# Minibinder design review: a Sphingomonadaceae DOMON-like protein

The target was a DOMON-like domain-containing protein from Sphingomonadaceae.

Target sequence: MTRLLCHPDTPCSADITISAEAVRNRRDGLYLRFIIDGAIDRIVLPPRGAPMRTDGLWQTTCCEAFLRPVGRPDYLELNFAPSTAWAAYRFDAYRAGMRTADVAPDMSRIGGIVQILVDLASLPDWHAHDWSLGLSAVIEEQDGAKSYWALRHPPGRPDFHHPDCFAMTLGAPPAP

Starting binder sequence: HLTTEILEDPNEISILIFDEEGDLVGSILIMKVRRNGTDYVIINIFRADEKGMLRLMKEIKIRL

A model of the two together, with the target as the first chain:
Amino acid sequence: MTRLLCHPDTPCSADITISAEAVRNRRDGLYLRFIIDGAIDRIVLPPRGAPMRTDGLWQTTCCEAFLRPVGRPDYLELNFAPSTAWAAYRFDAYRAGMRTADVAPDMSRIGGIVQILVDLASLPDWHAHDWSLGLSAVIEEQDGAKSYWALRHPPGRPDFHHPDCFAMTLGAPPAP
Amino acid sequence: HLTTEILEDPNEISILIFDEEGDLVGSILIMKVRRNGTDYVIINIFRADEKGMLRLMKEIKIRL
């Protein structure tokens, strides 16, 4: 479990903390948990709804994960709204070649706790690699102000796609 | 064999429980929280369903 850092250029007025954890389960599974705690009544926290693929989730409170096989330029962006709406995109390189990914997470939500199970069976060429992972969140406050939280921030403006944000490594387990 | 991961944060302890094959089978999340000026310890006990998703089995709330 690791604390996400609020980007200094986007301070959050709500007294909240965001913790995240990730576990690689076998070669093709990724478990994620985000915990938003504190004054969560001061943020926009969408009520639980139907789990469905939805674009534009980052425009309000949204948890995110970025996954890249170590040594490759291509990566996956995953968005997880507290409503259990989600999105998945693939990129060939930094912000290039964006398209929908054939990856549908399973999600659950309990208060400020968002839990995700990602099945990566559709990406078999990733399974033998260690994975580099970025964990982040967008927080919208009730007045519309937004803050950007991540494991690590690059210099300058918030940019979750930046390679510096991929601050966690998940080792490939041995082949069966 | 069970494996645990512990977050070193004064207010949060996360325990993840794996079976001998390395599959996630459960979790215990312990949080010290403040609600309406009162401190609580919240203990959430999860069990993995057939697809591997953690589902809440029990919540224990202890007023401090």

All structures and binding outcomes here were predicted by computation, and none was measured experimentally.

## Design 1: R55P

Binder Arg55, in strand 5, formed a salt bridge with target Asp106 and lay near the like charge of target Arg48. The model said R55P greatly weakened the interface, so the starting sequence remained the working design. The variant could not be placed reliably on the target. Proline lacks a backbone NH and probably distorted the strand right beside the backbone hydrogen bond from binder Leu54 to target Gln115.

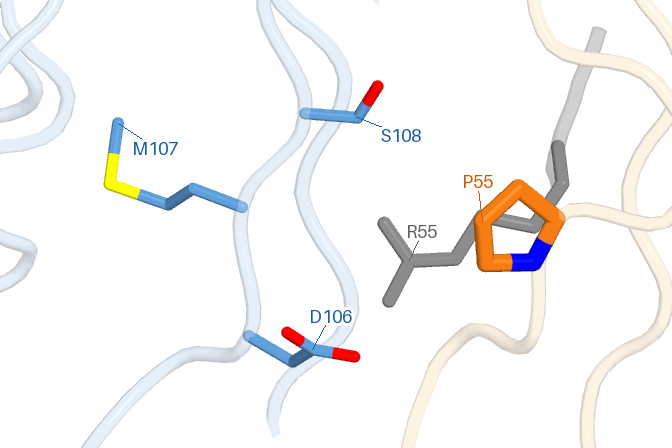
R55P, with the old side chain in gray, the new one in orange and target Asp106, Met107 and Ser108 in blue. Throughout, dashed lines are the polar contacts of just the one model drawn; the description keeps to bonds found in a majority of the models.

## Design 2: S14Y

Binder Ser14, in strand 2, hydrogen-bonded to target Glu21 and Arg33. The S14Y variant was expected to bind far more weakly than the working design. No dependable binding arrangement emerged, possibly because a bulky ring could not fit where the small hydroxyl had reached both charged partners.

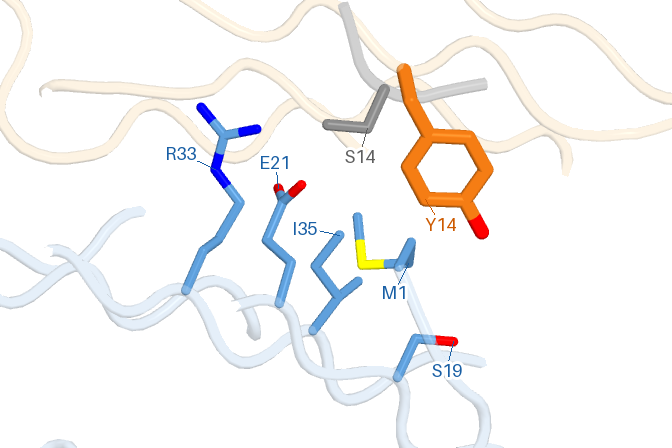
S14Y overlaid on the working design's pose, near target Glu21, Arg33 and Ile35.

## Design 3: L16Q/G52W

Binder Leu16, in strand 2, rested against target Val23, while Gly52, in strand 5, grazed target Leu117. Following L16Q/G52W, the complex showed severely impaired predicted binding. The binder's position became uncertain. Glutamine may have spoiled a nonpolar contact, or tryptophan may have crowded a site suited to glycine, but the two effects could not be separated.

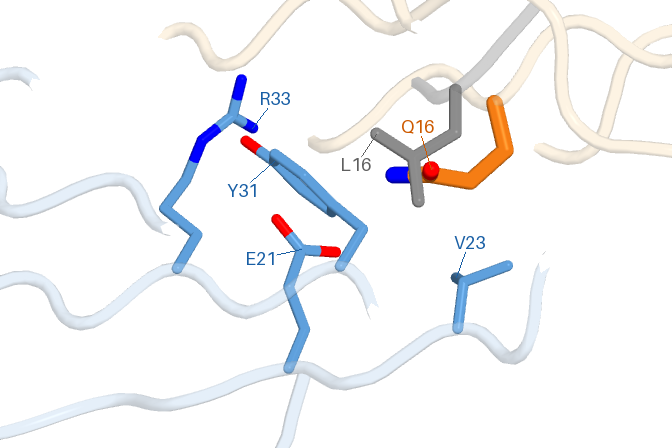
L16Q overlaid on the working design's pose, near target Glu21, Val23, Tyr31 and Arg33.

## Design 4: I42L

Binder Ile42, in strand 4, made no consistent contact with the target. I42L produced computed binding roughly equivalent to that of the working design and was not kept. Leucine also stayed clear of the target, so this exchange of similar hydrophobic residues probably changed little.

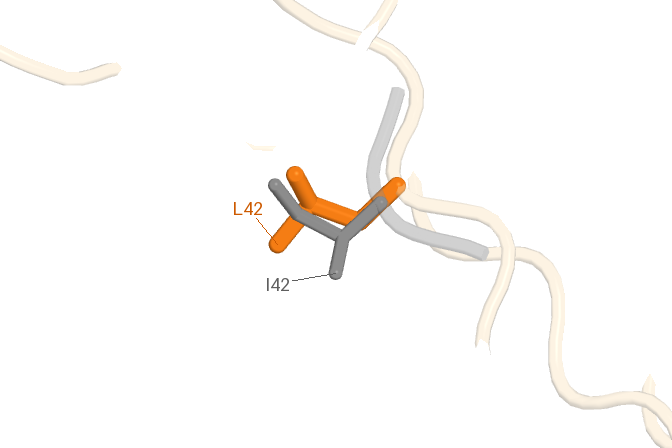
I42L, with no target residue close enough to be drawn.

## Design 5: L7S

Binder Leu7, in strand 1, lay against target Met1. According to the model, L7S strengthened the interface, and this variant became the working design. Serine still touched Met1 and added a hydrogen bond to its backbone. A small polar side chain likely suited the target's N-terminus because it could pair with a backbone group, which leucine's side chain cannot do.

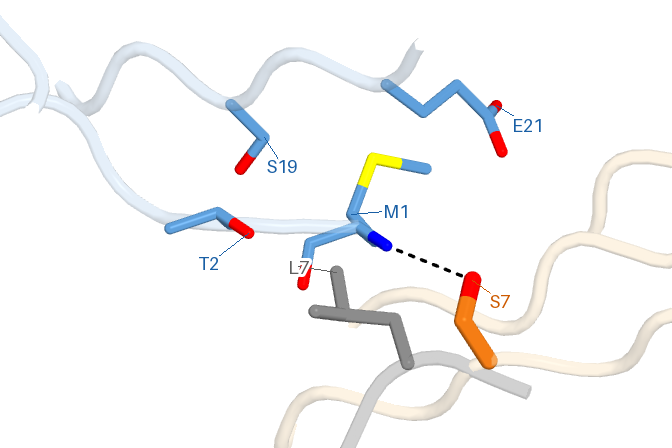
L7S beside target Met1, Thr2, Ser19 and Glu21.

## Design 6: M53F

Binder Met53, in strand 5, nestled among target Asp106, Met107, Ser108, Gln115, Ile116 and Leu117. The M53F variant was expected to bind about as tightly as the working design and was not adopted. Phenylalanine reached the same residues, suggesting that the site had room for a ring. The salt bridge to target Asp106 passed from binder Arg55 to Lys51.

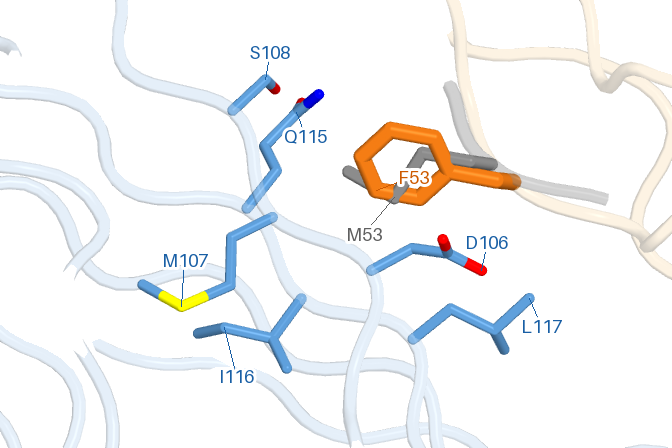
M53F among target residues Asp106 to Ser108 and Gln115 to Leu117.

## Design 7: E21R

The binder's own Glu21 sat in a loop with no lasting target contact. Following E21R, the modelled complex showed essentially unchanged binding, and glutamate was retained. Arginine found no steady partner either, which probably explains why reversing the charge mattered so little.

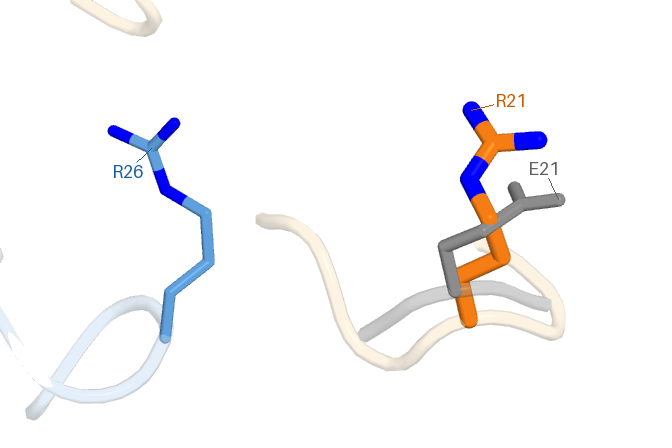
E21R in the binder, with target Arg26.

## Design 8: M31F

Binder Met31, in strand 3, packed against target Ile35, Asp37 and Ile113. Compared with the working design, M31F produced looser predicted binding. Phenylalanine only brushed Asp37 and lost both isoleucines. The rigid ring apparently could not follow the path that flexible methionine took to this hydrophobic patch.

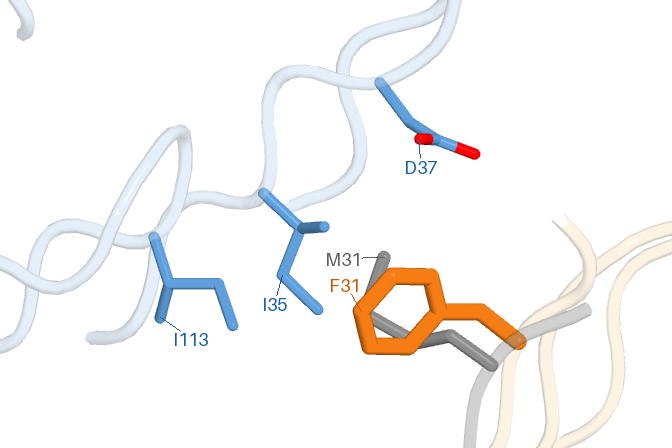
M31F with target Ile35, Asp37 and Ile113.

## Design 9: R55G

In the working design, binder Arg55 still paired with target Asp106. The model indicated that R55G left the interface about as strong, and the mutation was not carried forward. Glycine made no steady target contact, but binder Lys51 took over the salt bridge, and binder Asp49 no longer sat close to the like charge of Asp106. The arginine side chain thus seemed dispensable, supporting a backbone explanation for R55P.

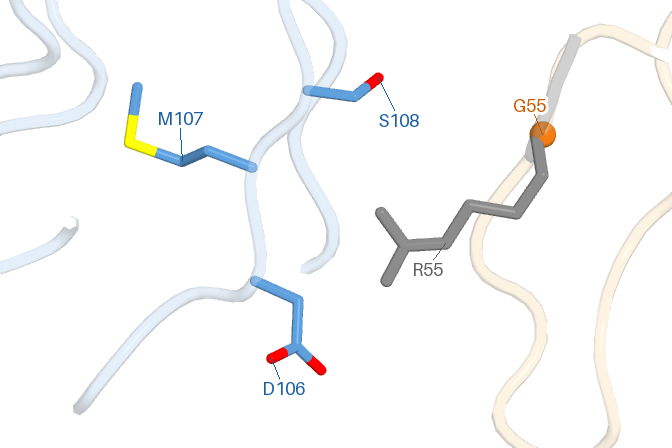
R55G near target Asp106, Met107 and Ser108.

## Design 10: L29W

Binder Leu29, in strand 3, contacted target Ile35 and Ile113. The L29W variant was expected to bind much more weakly than the working design. Tryptophan kept Ile35 but lost Ile113, and binder Ser14 lost its hydrogen bond to target Arg33. The large indole probably disturbed both the hydrophobic fit and the polar contacts next to it.

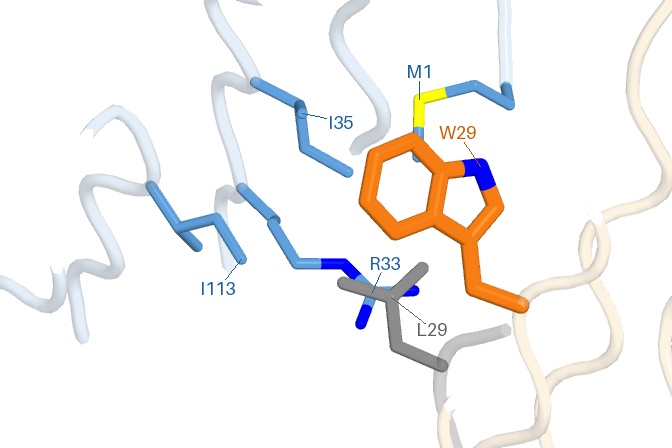
L29W with target Met1, Arg33, Ile35 and Ile113.

## Design 11: L54H

Binder Leu54, in strand 5, leaned on target Tyr31 and made a backbone hydrogen bond to target Gln115. Following L54H, the complex showed impaired binding in the prediction. Histidine preserved both interactions, so the contacts did not explain the loss. The cost of partly burying a polar ring is one possibility.

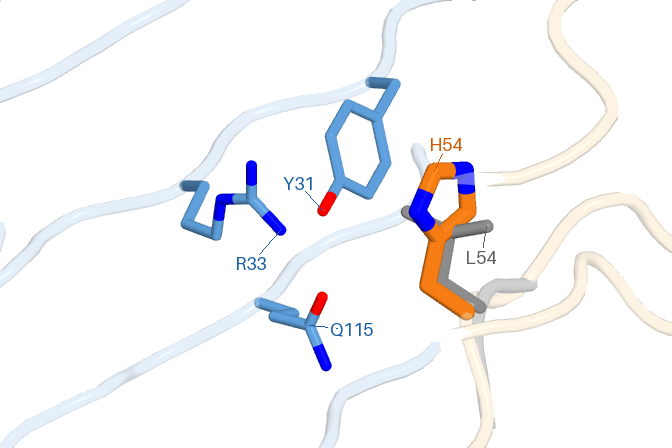
L54H beside target Tyr31, Arg33 and Gln115.

## Design 12: E21D/M31V

Binder Glu21 had no regular partner on the target, whereas Met31 touched target Ile35, Asp37 and Ile113. E21D/M31V produced looser computed binding than the working design. Binder Asp21 remained out of contact, and Val31 kept only a glancing touch on Asp37. Valine's short reach was the likelier cause, although neither mutation was tested alone.

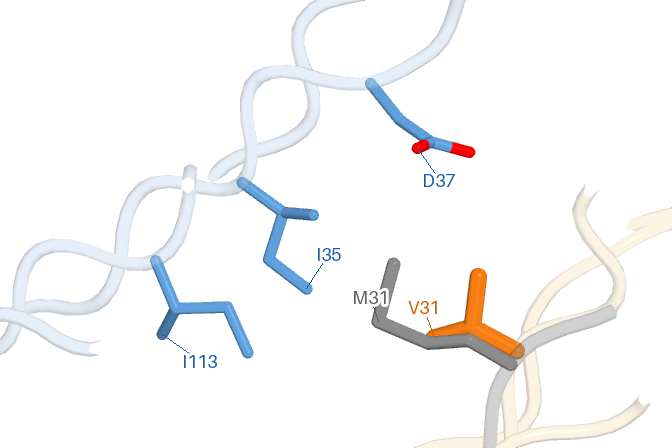
M31V with target Ile35, Asp37 and Ile113.

## Design 13: S14H

Binder Ser14 now touched target Met1 as well as hydrogen-bonding to target Glu21 and Arg33. The model said S14H weakened the interface. Histidine lay against target Met1 and Ile35 but made neither hydrogen bond, and binder Glu12 lost its bond to target Ser19. Together with S14Y, this suggested that a ring could not replace a small, well-placed hydroxyl here.

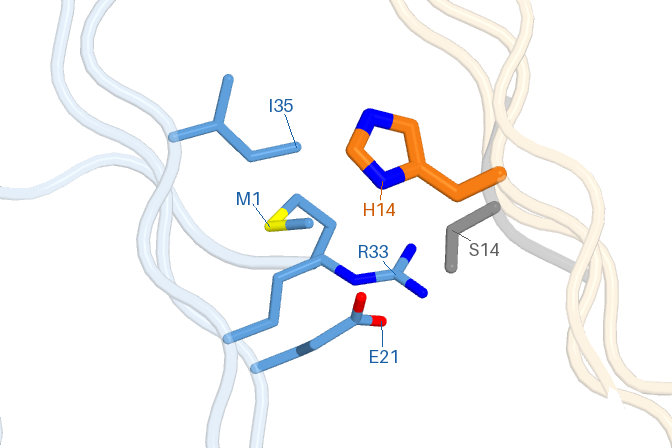
S14H among target Met1, Glu21, Arg33 and Ile35.

## Design 14: D9S

Binder Asp9, in strand 1, formed a salt bridge with target Arg3. The D9S variant was expected to bind more tightly, and the mutation joined L7S in the working design. Serine gave up the bridge and settled against target Met1, while binder Pro10 met Arg3. Binder Glu12 was also no longer close to target Asp37. Closer packing and less repulsion between acids may have outweighed the lost charge pair.

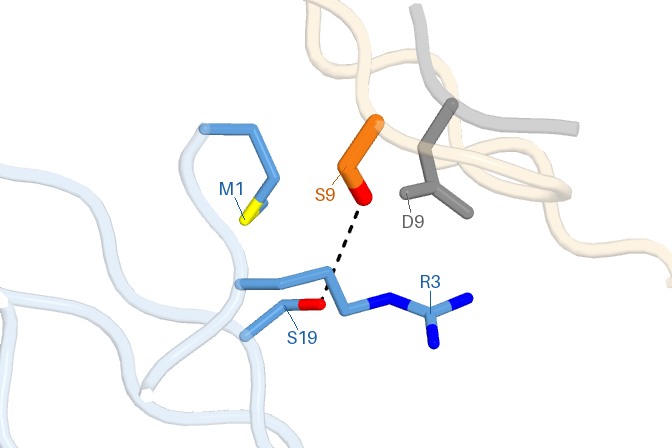
D9S near target Met1, Arg3 and Ser19.

## Design 15: D23Y/N44Y

Binder Asp23, in a loop, made a salt bridge with target Arg26, and Asn44, in strand 4, scarcely reached target Ile113. Following D23Y/N44Y, the complex showed improved predicted binding, and both mutations entered the working design. Tyr23 hydrogen-bonded to Arg26 and lay against it, while Tyr44 made fuller contact with Ile113. Both rings plausibly buried more surface, but neither could be credited individually.

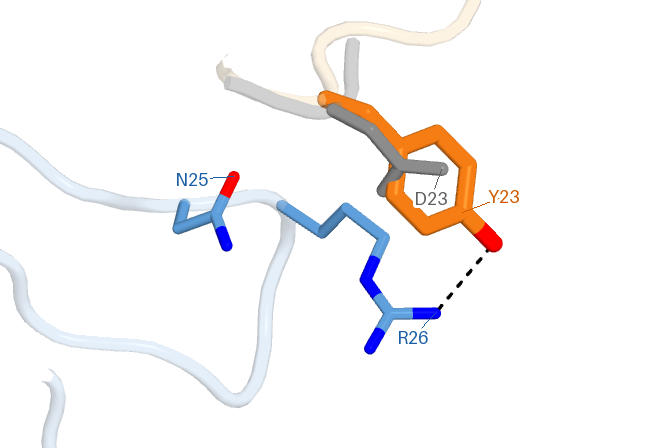
D23Y beside target Asn25 and Arg26.

## Design 16: L16D/L24Q

Binder Leu16 contacted target Val23, while loop residue Leu24 rested on target Tyr31 and made a backbone hydrogen bond to target Asn25. Relative to the working design, L16D/L24Q produced looser modelled binding. The backbone bond survived, but both nonpolar contacts disappeared, and Asp16 brought its negative charge near target Glu21. Lost packing at either position, or the new repulsion, could have been responsible.

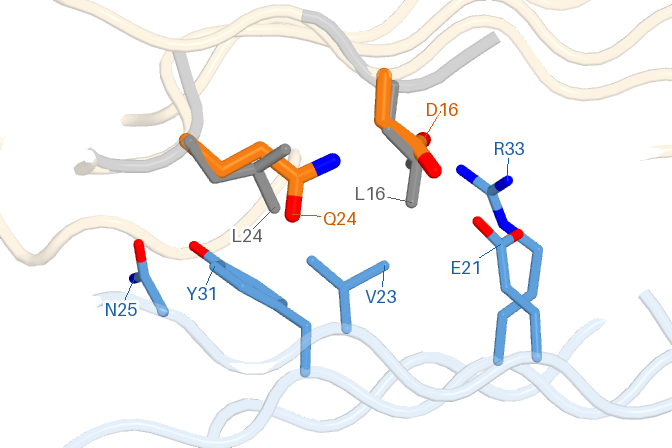
L16D/L24Q with target Glu21, Val23, Asn25, Tyr31 and Arg33.

## Design 17: M53L

Binder Met53 at this stage touched target Asp106, Met107, Gln115, Ile116 and Leu117. In the model, M53L left the strength of the interface about the same, and methionine stayed. Leucine lost Gln115 and Leu117 but gained target Ser108, while binder Leu54 picked up packing against Gln115. As with M53F, the site appeared to accept another hydrophobic shape, even though binder Arg55 lost its salt bridge.

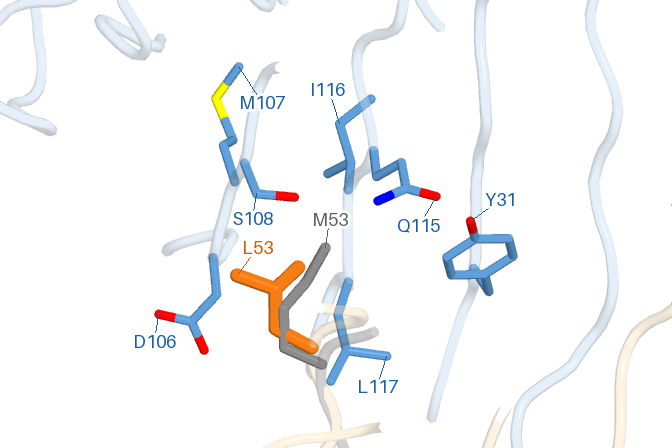
M53L among target Tyr31, Asp106 to Ser108 and Gln115 to Leu117.

## Design 18: F46R

Binder Phe46, in strand 4, packed against target Ile110 and Gln115. The F46R variant was expected to bind far more weakly than the working design. The prediction gave no trustworthy placement on the target. Arginine likely removed the aromatic packing and put a charge against a largely nonpolar surface.

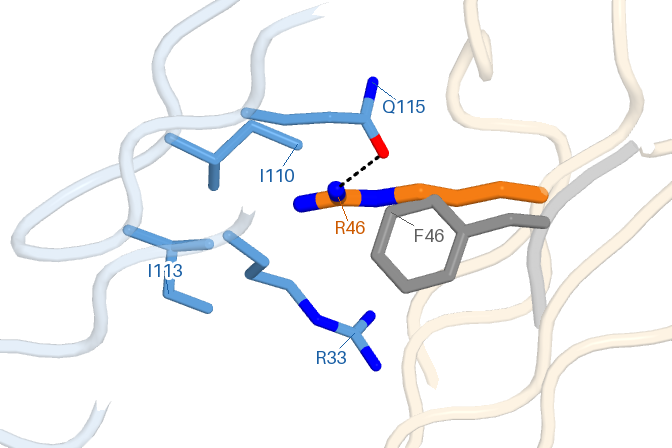
F46R with target Arg33, Ile110, Ile113 and Gln115.

## The final design

The best overall was design 15, which carried L7S/D9S/D23Y/N44Y. Its predicted binding was far better than that of the start, and its interface was modelled with confidence.

Final binder sequence: HLTTEISESPNEISILIFDEEGYLVGSILIMKVRRNGTDYVIIYIFRADEKGMLRLMKEIKIRL

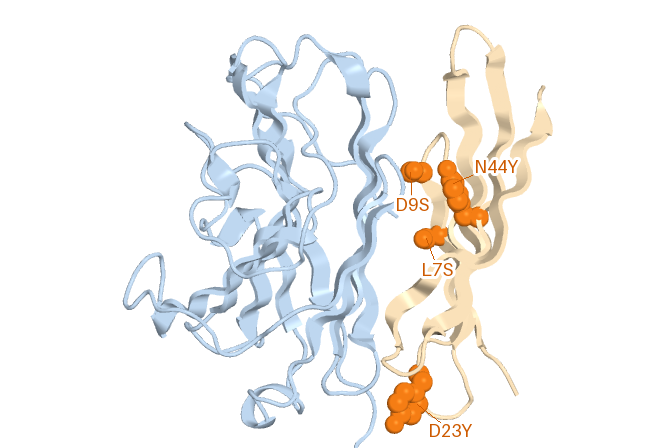
The final complex, with the target in pale blue, the binder in pale orange and the side chains that differ from the start as orange spheres.

## What this target wants from a binder

The predictions favored a hydrophobic binder sheet laid across the target's strands. Binder Leu29 and Met31 covered the patch around target Ile35 and Ile113, where aliphatic chains with enough reach did better than rings, and aromatic Phe46 covered target Ile110. Binder Leu16, Phe18, Leu24 and Leu54 supplied nonpolar contacts to target Val23 and Tyr31. Binder position 53 accepted methionine, phenylalanine or leucine.

Near the target's N-terminus and its Glu21 and Arg33, the models preferred small hydrogen-bonding residues, with serine at binder positions 7, 9 and 14. Tyrosines at binder positions 23 and 44, facing target Arg26 and Ile113, were favored as a pair. Individual salt bridges appeared replaceable, and the single mutations at binder positions 21 and 42 made little difference.

On the binder, the predictions argued against proline at 55, rings at 14, 29 or 31, arginine at 46 and histidine at 54. Polar residues at 16 and 24, valine at 31 and tryptophan at 52 also warrant caution, though each was seen only alongside a second mutation.